A glutamate on one of the target's helices sat beneath a cluster of hydrogen bonds from the binder's CDR2 loop. The target was a Campylobacter histidine kinase, possibly just one domain of it, and the binder was a nanobody. Every structure and every effect on binding here was computed, and none was measured.

The target sequence: MQNYRKIALKYLKIGDFNNALIYLSLAYKEKKDEHLLNLISLCEFGLEKEQEAKALLEFYLKHAKSKKMQKDFESVLTLVMFKADIKDEFEDGHALNYRDFLESVKKIGFKKSFENIIFNTKLVIDDKKDFLNFLEELCKNGYEEAALNYIEDIFPHFWDHENFIKLKKQFKGFKGENKAK

The starting nanobody: QVQLVESGGGLVQAGGSLRLSCAASERTFSRYNRGWFRQAPGKEREFVAAISHRGFFTDYADSVKGRFTISRDNNKNTISLQMNSLKPEDTAVYYCAAARFLYRFENPDGALHWGQGTQVTVSS

Counting straight along each chain, without antibody numbering, that glutamate was the target's Glu44. Nearby, the binder's CDR2 and CDR3 met a greasy patch around the target's Leu37 and Ile40, while CDR1 faced an acidic stretch around Asp85. Each step mutated the best binder so far, which we'll call the parent.

We began in CDR3 with Leu102Ser, which was predicted to leave the binder holding the target far less tightly. The leucine had rested against the target's Leu37 and Ile40, and with serine no reliable pose emerged. A small polar group presumably could not cover that patch.

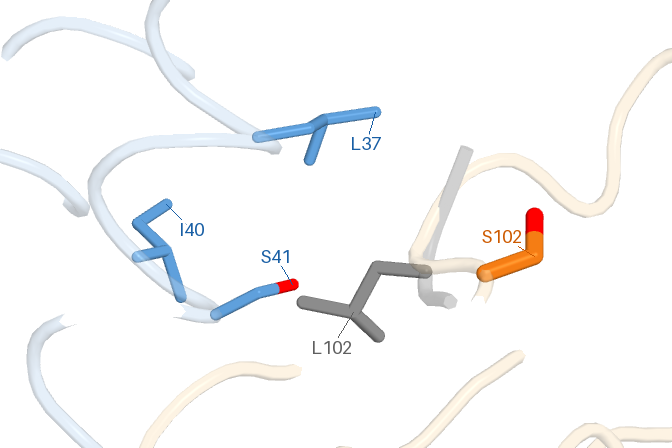
Leu102Ser, laid onto the parent's pose, with the old side chain in gray, the new in orange and the target's Leu37, Ile40 and Ser41 in blue. These views use one predicted model apiece and draw its polar contacts as dashes; only those that persist from model to model count as bonds in the text.

With Ser52Gly in CDR2 and Leu102Val, predicted recognition deteriorated sharply, and again the binder could not be placed with confidence. Glycine removed a hydroxyl bonded to the target's Glu44, and valine shortened the reach toward Leu37 and Ile40. Either could have been responsible.

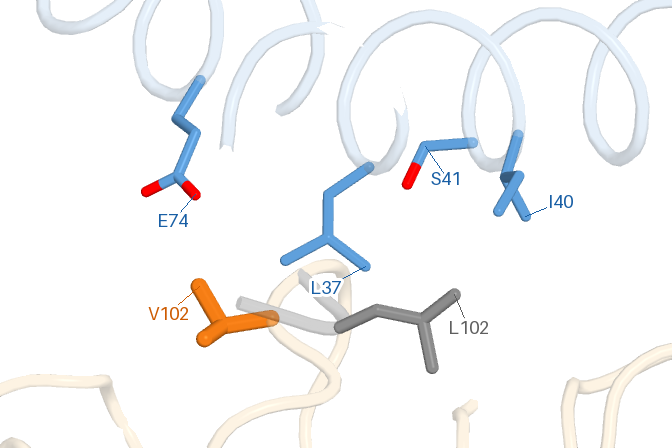
Leu102Val beside the target's Leu37, Ile40, Ser41 and Glu74.

For Tyr103Phe in CDR3, computed affinity stayed about level, so the parent stood. The ring still lay against the target's Glu34 and Leu37 but lost Glu74, hydrogen bond included. The hydroxyl seemed dispensable.

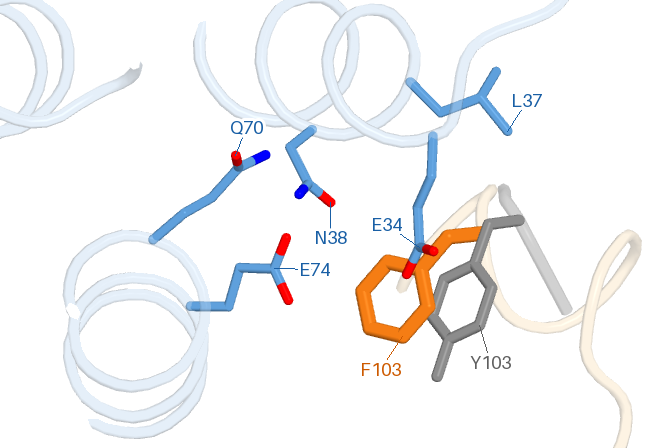
Tyr103Phe among the target's Glu34, Leu37, Asn38 and Glu74.

Arg31Lys, in CDR1, probably left binding about as tight in the model, and was not kept. Lysine preserved the salt bridge to the target's Asp85 and also reached Asp88, so either long, positive side chain appeared to serve.

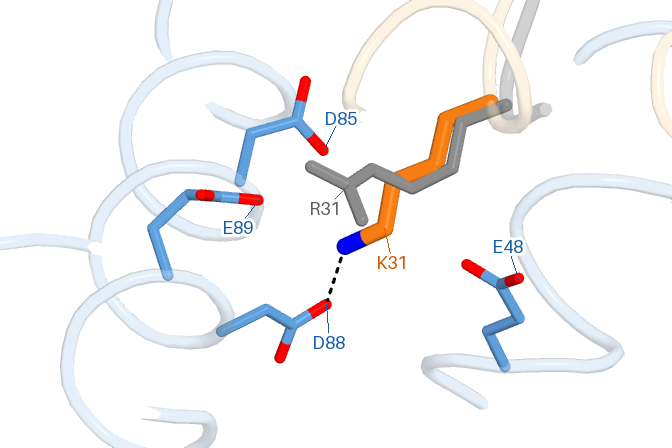
Arg31Lys facing the target's Asp85, Asp88 and Glu89.

When we tried Arg31Val, recognition was predicted to worsen. Valine only grazed the target's Asp85, and the binder's Arg27 also let go of Glu89, Asp92 and His94. Losing charge and reach apparently loosened the loop's hold on this acidic surface.

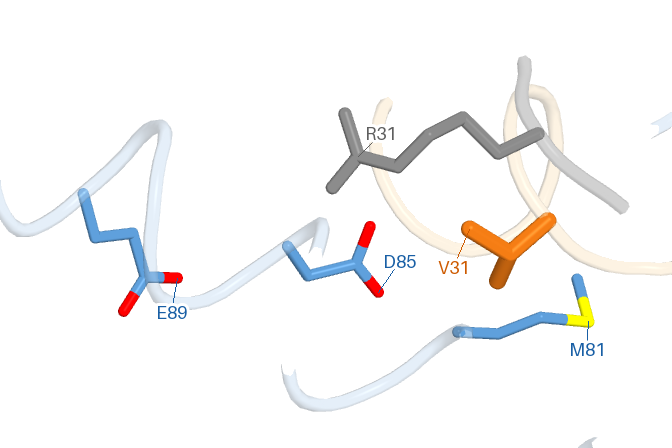
Arg31Val near the target's Met81, Asp85 and Glu89.

Arg100Gln, in CDR3, brought no real departure in computed affinity, and the parent stayed. Arginine had leaned on the target's Met81 and paired with Asp85, whereas glutamine merely brushed Thr78. Not every salt bridge, it seemed, carried weight.

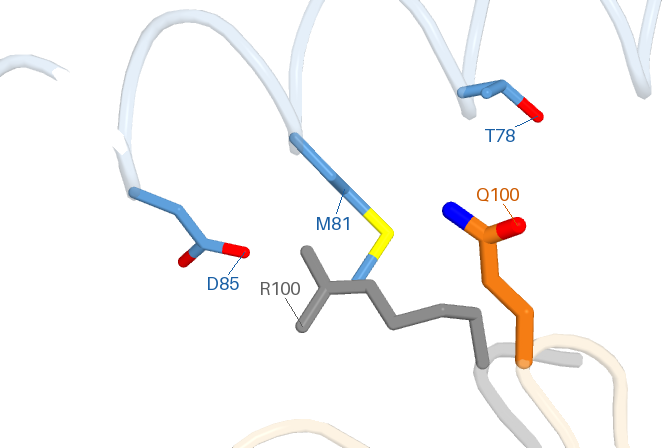
Arg100Gln with the target's Thr78, Met81 and Asp85.

Arg54Ser, in CDR2, was predicted to make the binder grip more tightly, and became the new parent. Arginine had stretched across the target's Glu44 and Leu47 to pair with Glu48. Serine gave that up, kept the backbone hydrogen bond to Glu44 and added one from its side chain. The binder's Ser52 settled against Glu44 too, although His53 and Phe56 lost their backbone bonds to it. A compact hydrogen-bond donor may simply have fitted better.

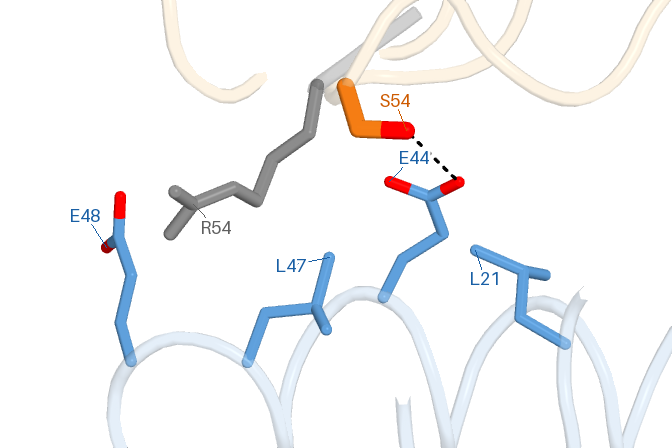
Arg54Ser beside the target's Glu44, Leu47 and Glu48.

With Phe101Leu in CDR3, predicted recognition improved, and this mutation was carried forward too. Phenylalanine had spread over the target's Glu74, Leu77, Thr78 and Met81, while leucine touched just Leu77 and Met81. Perhaps a smaller side chain nestled more easily against these nonpolar residues.

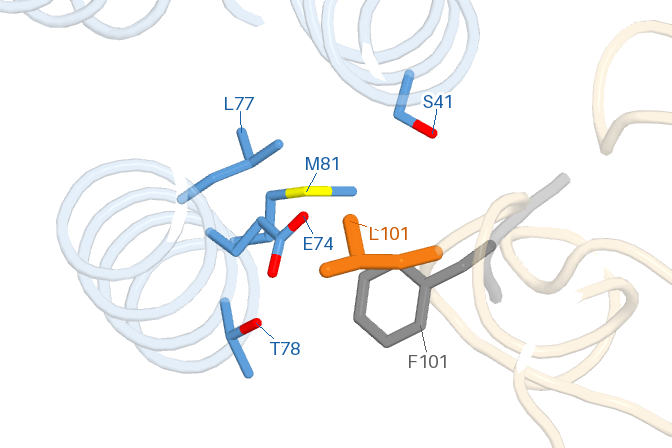
Phe101Leu against the target's Glu74, Leu77, Thr78 and Met81.

For Ser52Leu with Phe56Trp, both in CDR2, computed affinity fell steeply. Leucine touched the target's Ile40 and Glu44 but could not supply serine's hydrogen bond. Tryptophan kept phenylalanine's contact with Leu21 and lost Ile22. Added bulk may have hurt at either place.

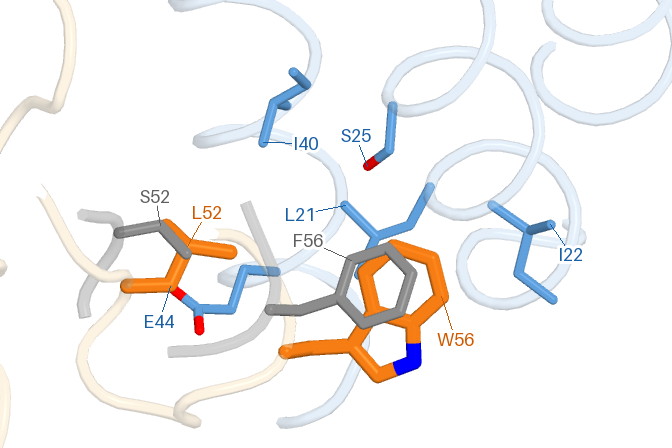
Ser52Leu and Phe56Trp with the target's Leu21, Ile22, Ile40 and Glu44.

Arg31Asn with Arg100Lys left the binder, by prediction, less tightly bound. In this parent Arg31 had paired with the target's Glu48 and Asp88, and asparagine offered only a hydrogen bond to Asp85. Lysine kept the bridge to Asp85 but left Met81. Given the valine result, the lost charge at 31 was the likelier cause, though this pair could not settle it.

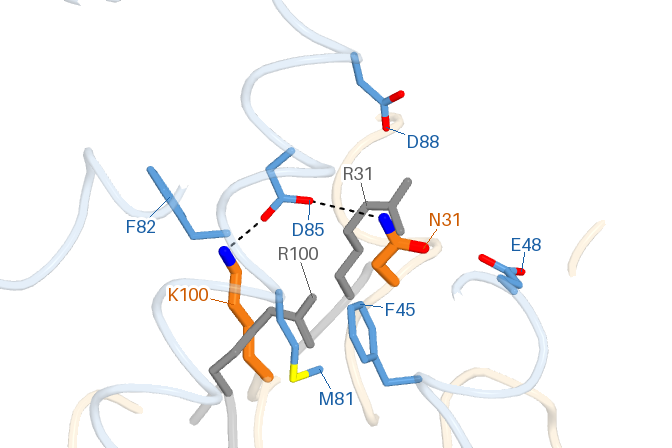
Arg31Asn and Arg100Lys near the target's Glu48, Met81, Asp85 and Asp88.

When Arg31Ser was combined with Asp59Phe in CDR2, predicted recognition deteriorated badly, leaving no trustworthy pose. Serine could not reproduce the bridges to the target's Glu48 and Asp88, nor phenylalanine the aspartate's bonds to Tyr28 and Lys32. The blame could not be divided.

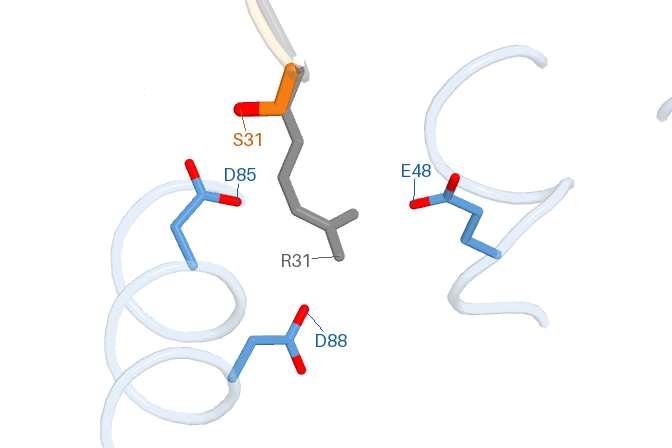
Arg31Ser, laid onto the parent's pose, with the target's Glu48, Asp85 and Asp88.

For Ser52Lys alone, the computed decline in affinity was large, and the model found no convincing placement. A lysine near the target's Glu44 might sound attractive, but serine had sat snugly against that glutamate, bonding to it. There was probably no room for a long side chain.

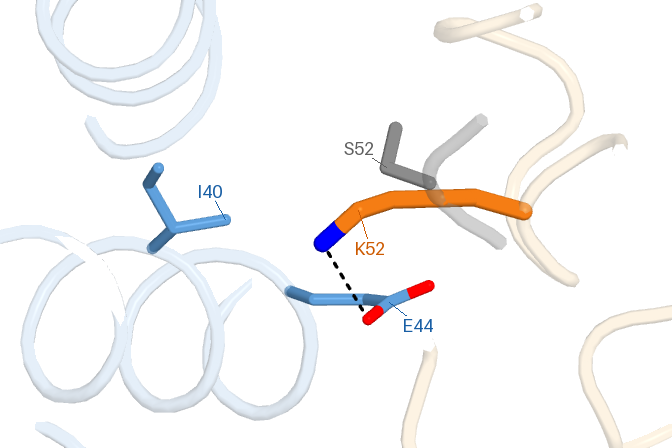
Ser52Lys beside the target's Ile40 and Glu44.

Phe57Met, in CDR2, was expected to leave binding weaker. The ring had spanned the target's Tyr28, Leu37 and Ile40, and methionine missed Leu37. A flexible chain seemed a poor substitute for a broad, flat face.

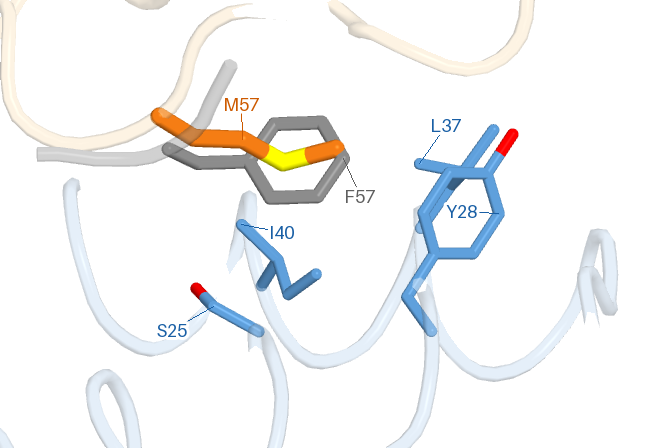
Phe57Met among the target's Ser25, Tyr28, Leu37 and Ile40.

With Ser54Asp and Asp59Asn, predicted recognition became far worse. Neither new residue kept a lasting hold on the target, the pose shifted, and the binder's Ser52 came away from Glu44. Aspartate at 54 plausibly repelled that glutamate, but asparagine also removed the charge paired with the target's Lys32, so the cause stayed uncertain.

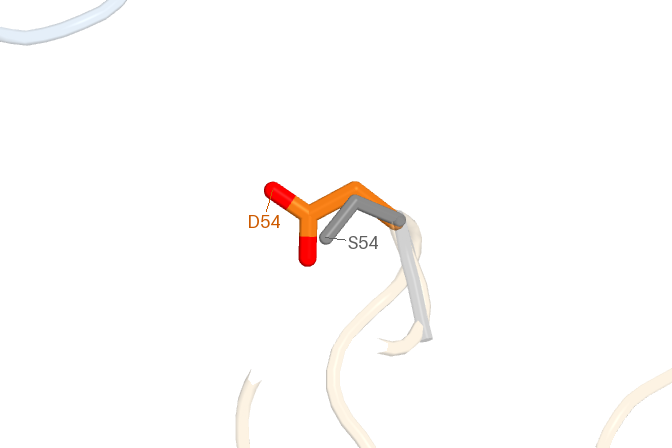
Ser54Asp, with the parent laid onto the new pose and no target residue near enough to draw.

For Phe57Leu, computed affinity dropped a long way. Leucine touched the target's Ser25 and Tyr28 but lost both Leu37 and Ile40. It retreated further from the greasy patch than methionine had, which may explain the larger cost.

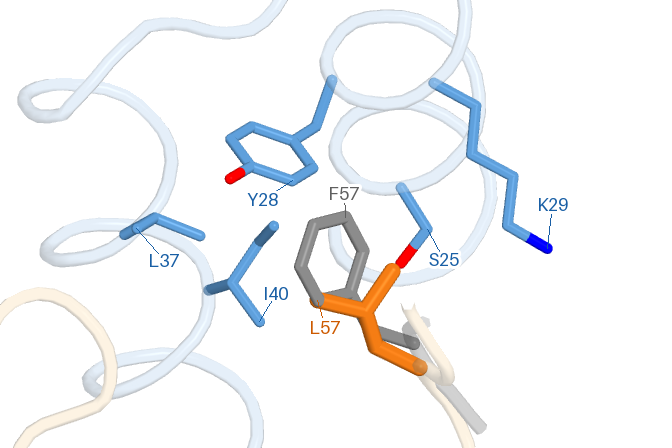
Phe57Leu with the target's Ser25, Tyr28, Leu37 and Ile40.

Asp59Met left predicted binding about as tight, and was not adopted. Methionine traded the bonds to the target's Tyr28 and Lys32 for contact with Leu37, while the binder's Asp62 picked up Lys32. That may have compensated, and the charge at 59 looked replaceable.

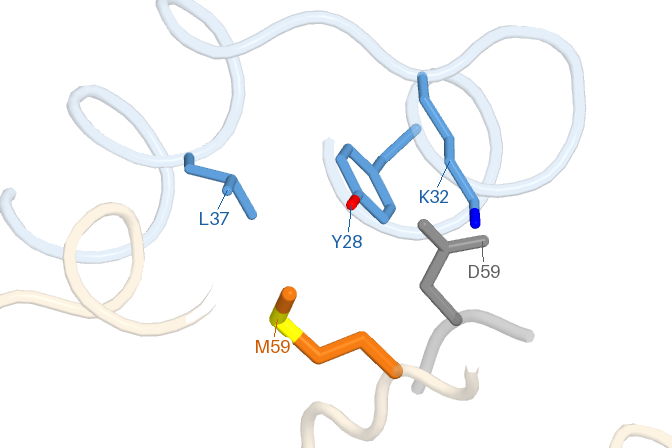
Asp59Met near the target's Tyr28, Lys32 and Leu37.

When Phe57Trp came with Asp59Gln, recognition was predicted to deteriorate. Tryptophan retained the target's Tyr28, Leu37 and Ile40 and added Ser25, while glutamine only skimmed Tyr28 and Lys32. The contacts did not reveal whether the larger ring or the lost polar bonds mattered more.

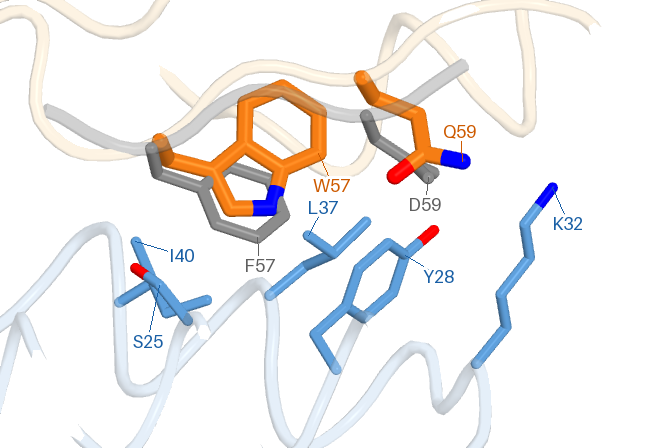
Phe57Trp and Asp59Gln with the target's Ser25, Tyr28, Lys32, Leu37 and Ile40.

For Arg104Gln with Glu106Leu, both in CDR3, computed affinity improved, and both were kept. Position 104 had no consistent target contact in either this parent or the variant. At 106, leucine gave up a hydrogen bond to the target's Tyr28 and stayed against Leu37. A nonpolar neighbor plausibly suited Leu37 better than a carboxylate, but neither mutation was tried alone.

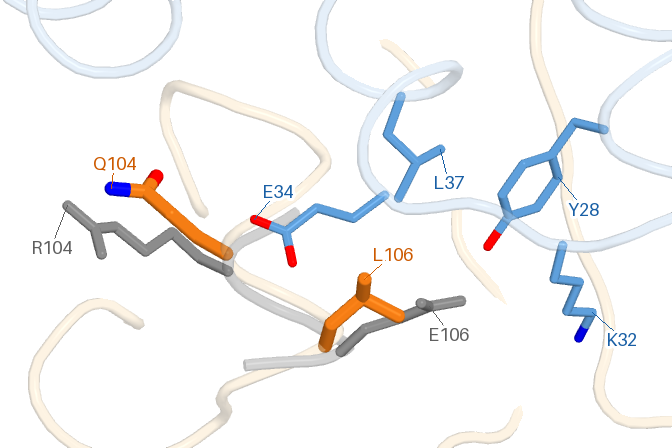
Arg104Gln and Glu106Leu with the target's Tyr28, Lys32, Glu34 and Leu37.

That gave us the best design overall, carrying Arg54Ser, Phe101Leu, Arg104Gln and Glu106Leu. It had a confidently modelled interface and was predicted to bind far better than the starting nanobody.

Its sequence: QVQLVESGGGLVQAGGSLRLSCAASERTFSRYNRGWFRQAPGKEREFVAAISHSGFFTDYADSVKGRFTISRDNNKNTISLQMNSLKPEDTAVYYCAAARLLYQFLNPDGALHWGQGTQVTVSS

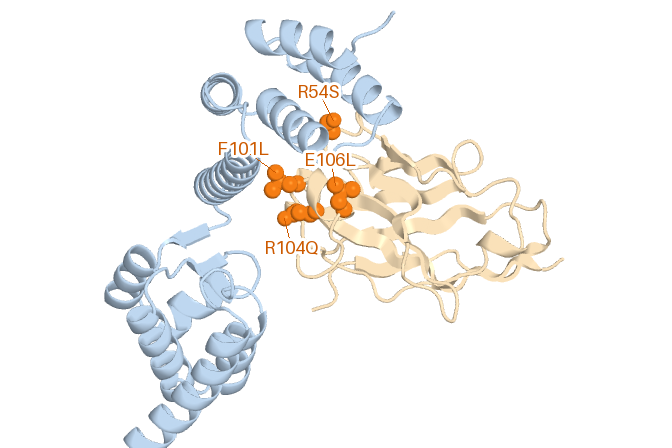
The whole final complex, with the target in pale blue, the binder in pale orange and the side chains changed from the start as orange spheres.

So what did this target want? Around its Glu44, the predictions favored small hydrogen-bond donors, with serine at binder positions 52 and 54. Over its Tyr28, Leu37 and Ile40, they favored phenylalanine at 57 and leucine at 102, with leucine at 106 supported only as part of a pair. Leucine at 101 suited the target's Leu77 and Met81, and the acidic stretch around Asp85 called for arginine or lysine at 31. The binder's charges at 59 and 100 and its hydroxyl at 103 looked negotiable.

The predictions argued against bulk at binder position 52, shrinking 102, giving up the ring at 57 or the positive charge at 31, and, less certainly, putting an acid at 54. On this surface they favored side chains that fitted their spot, even when that meant fewer contacts.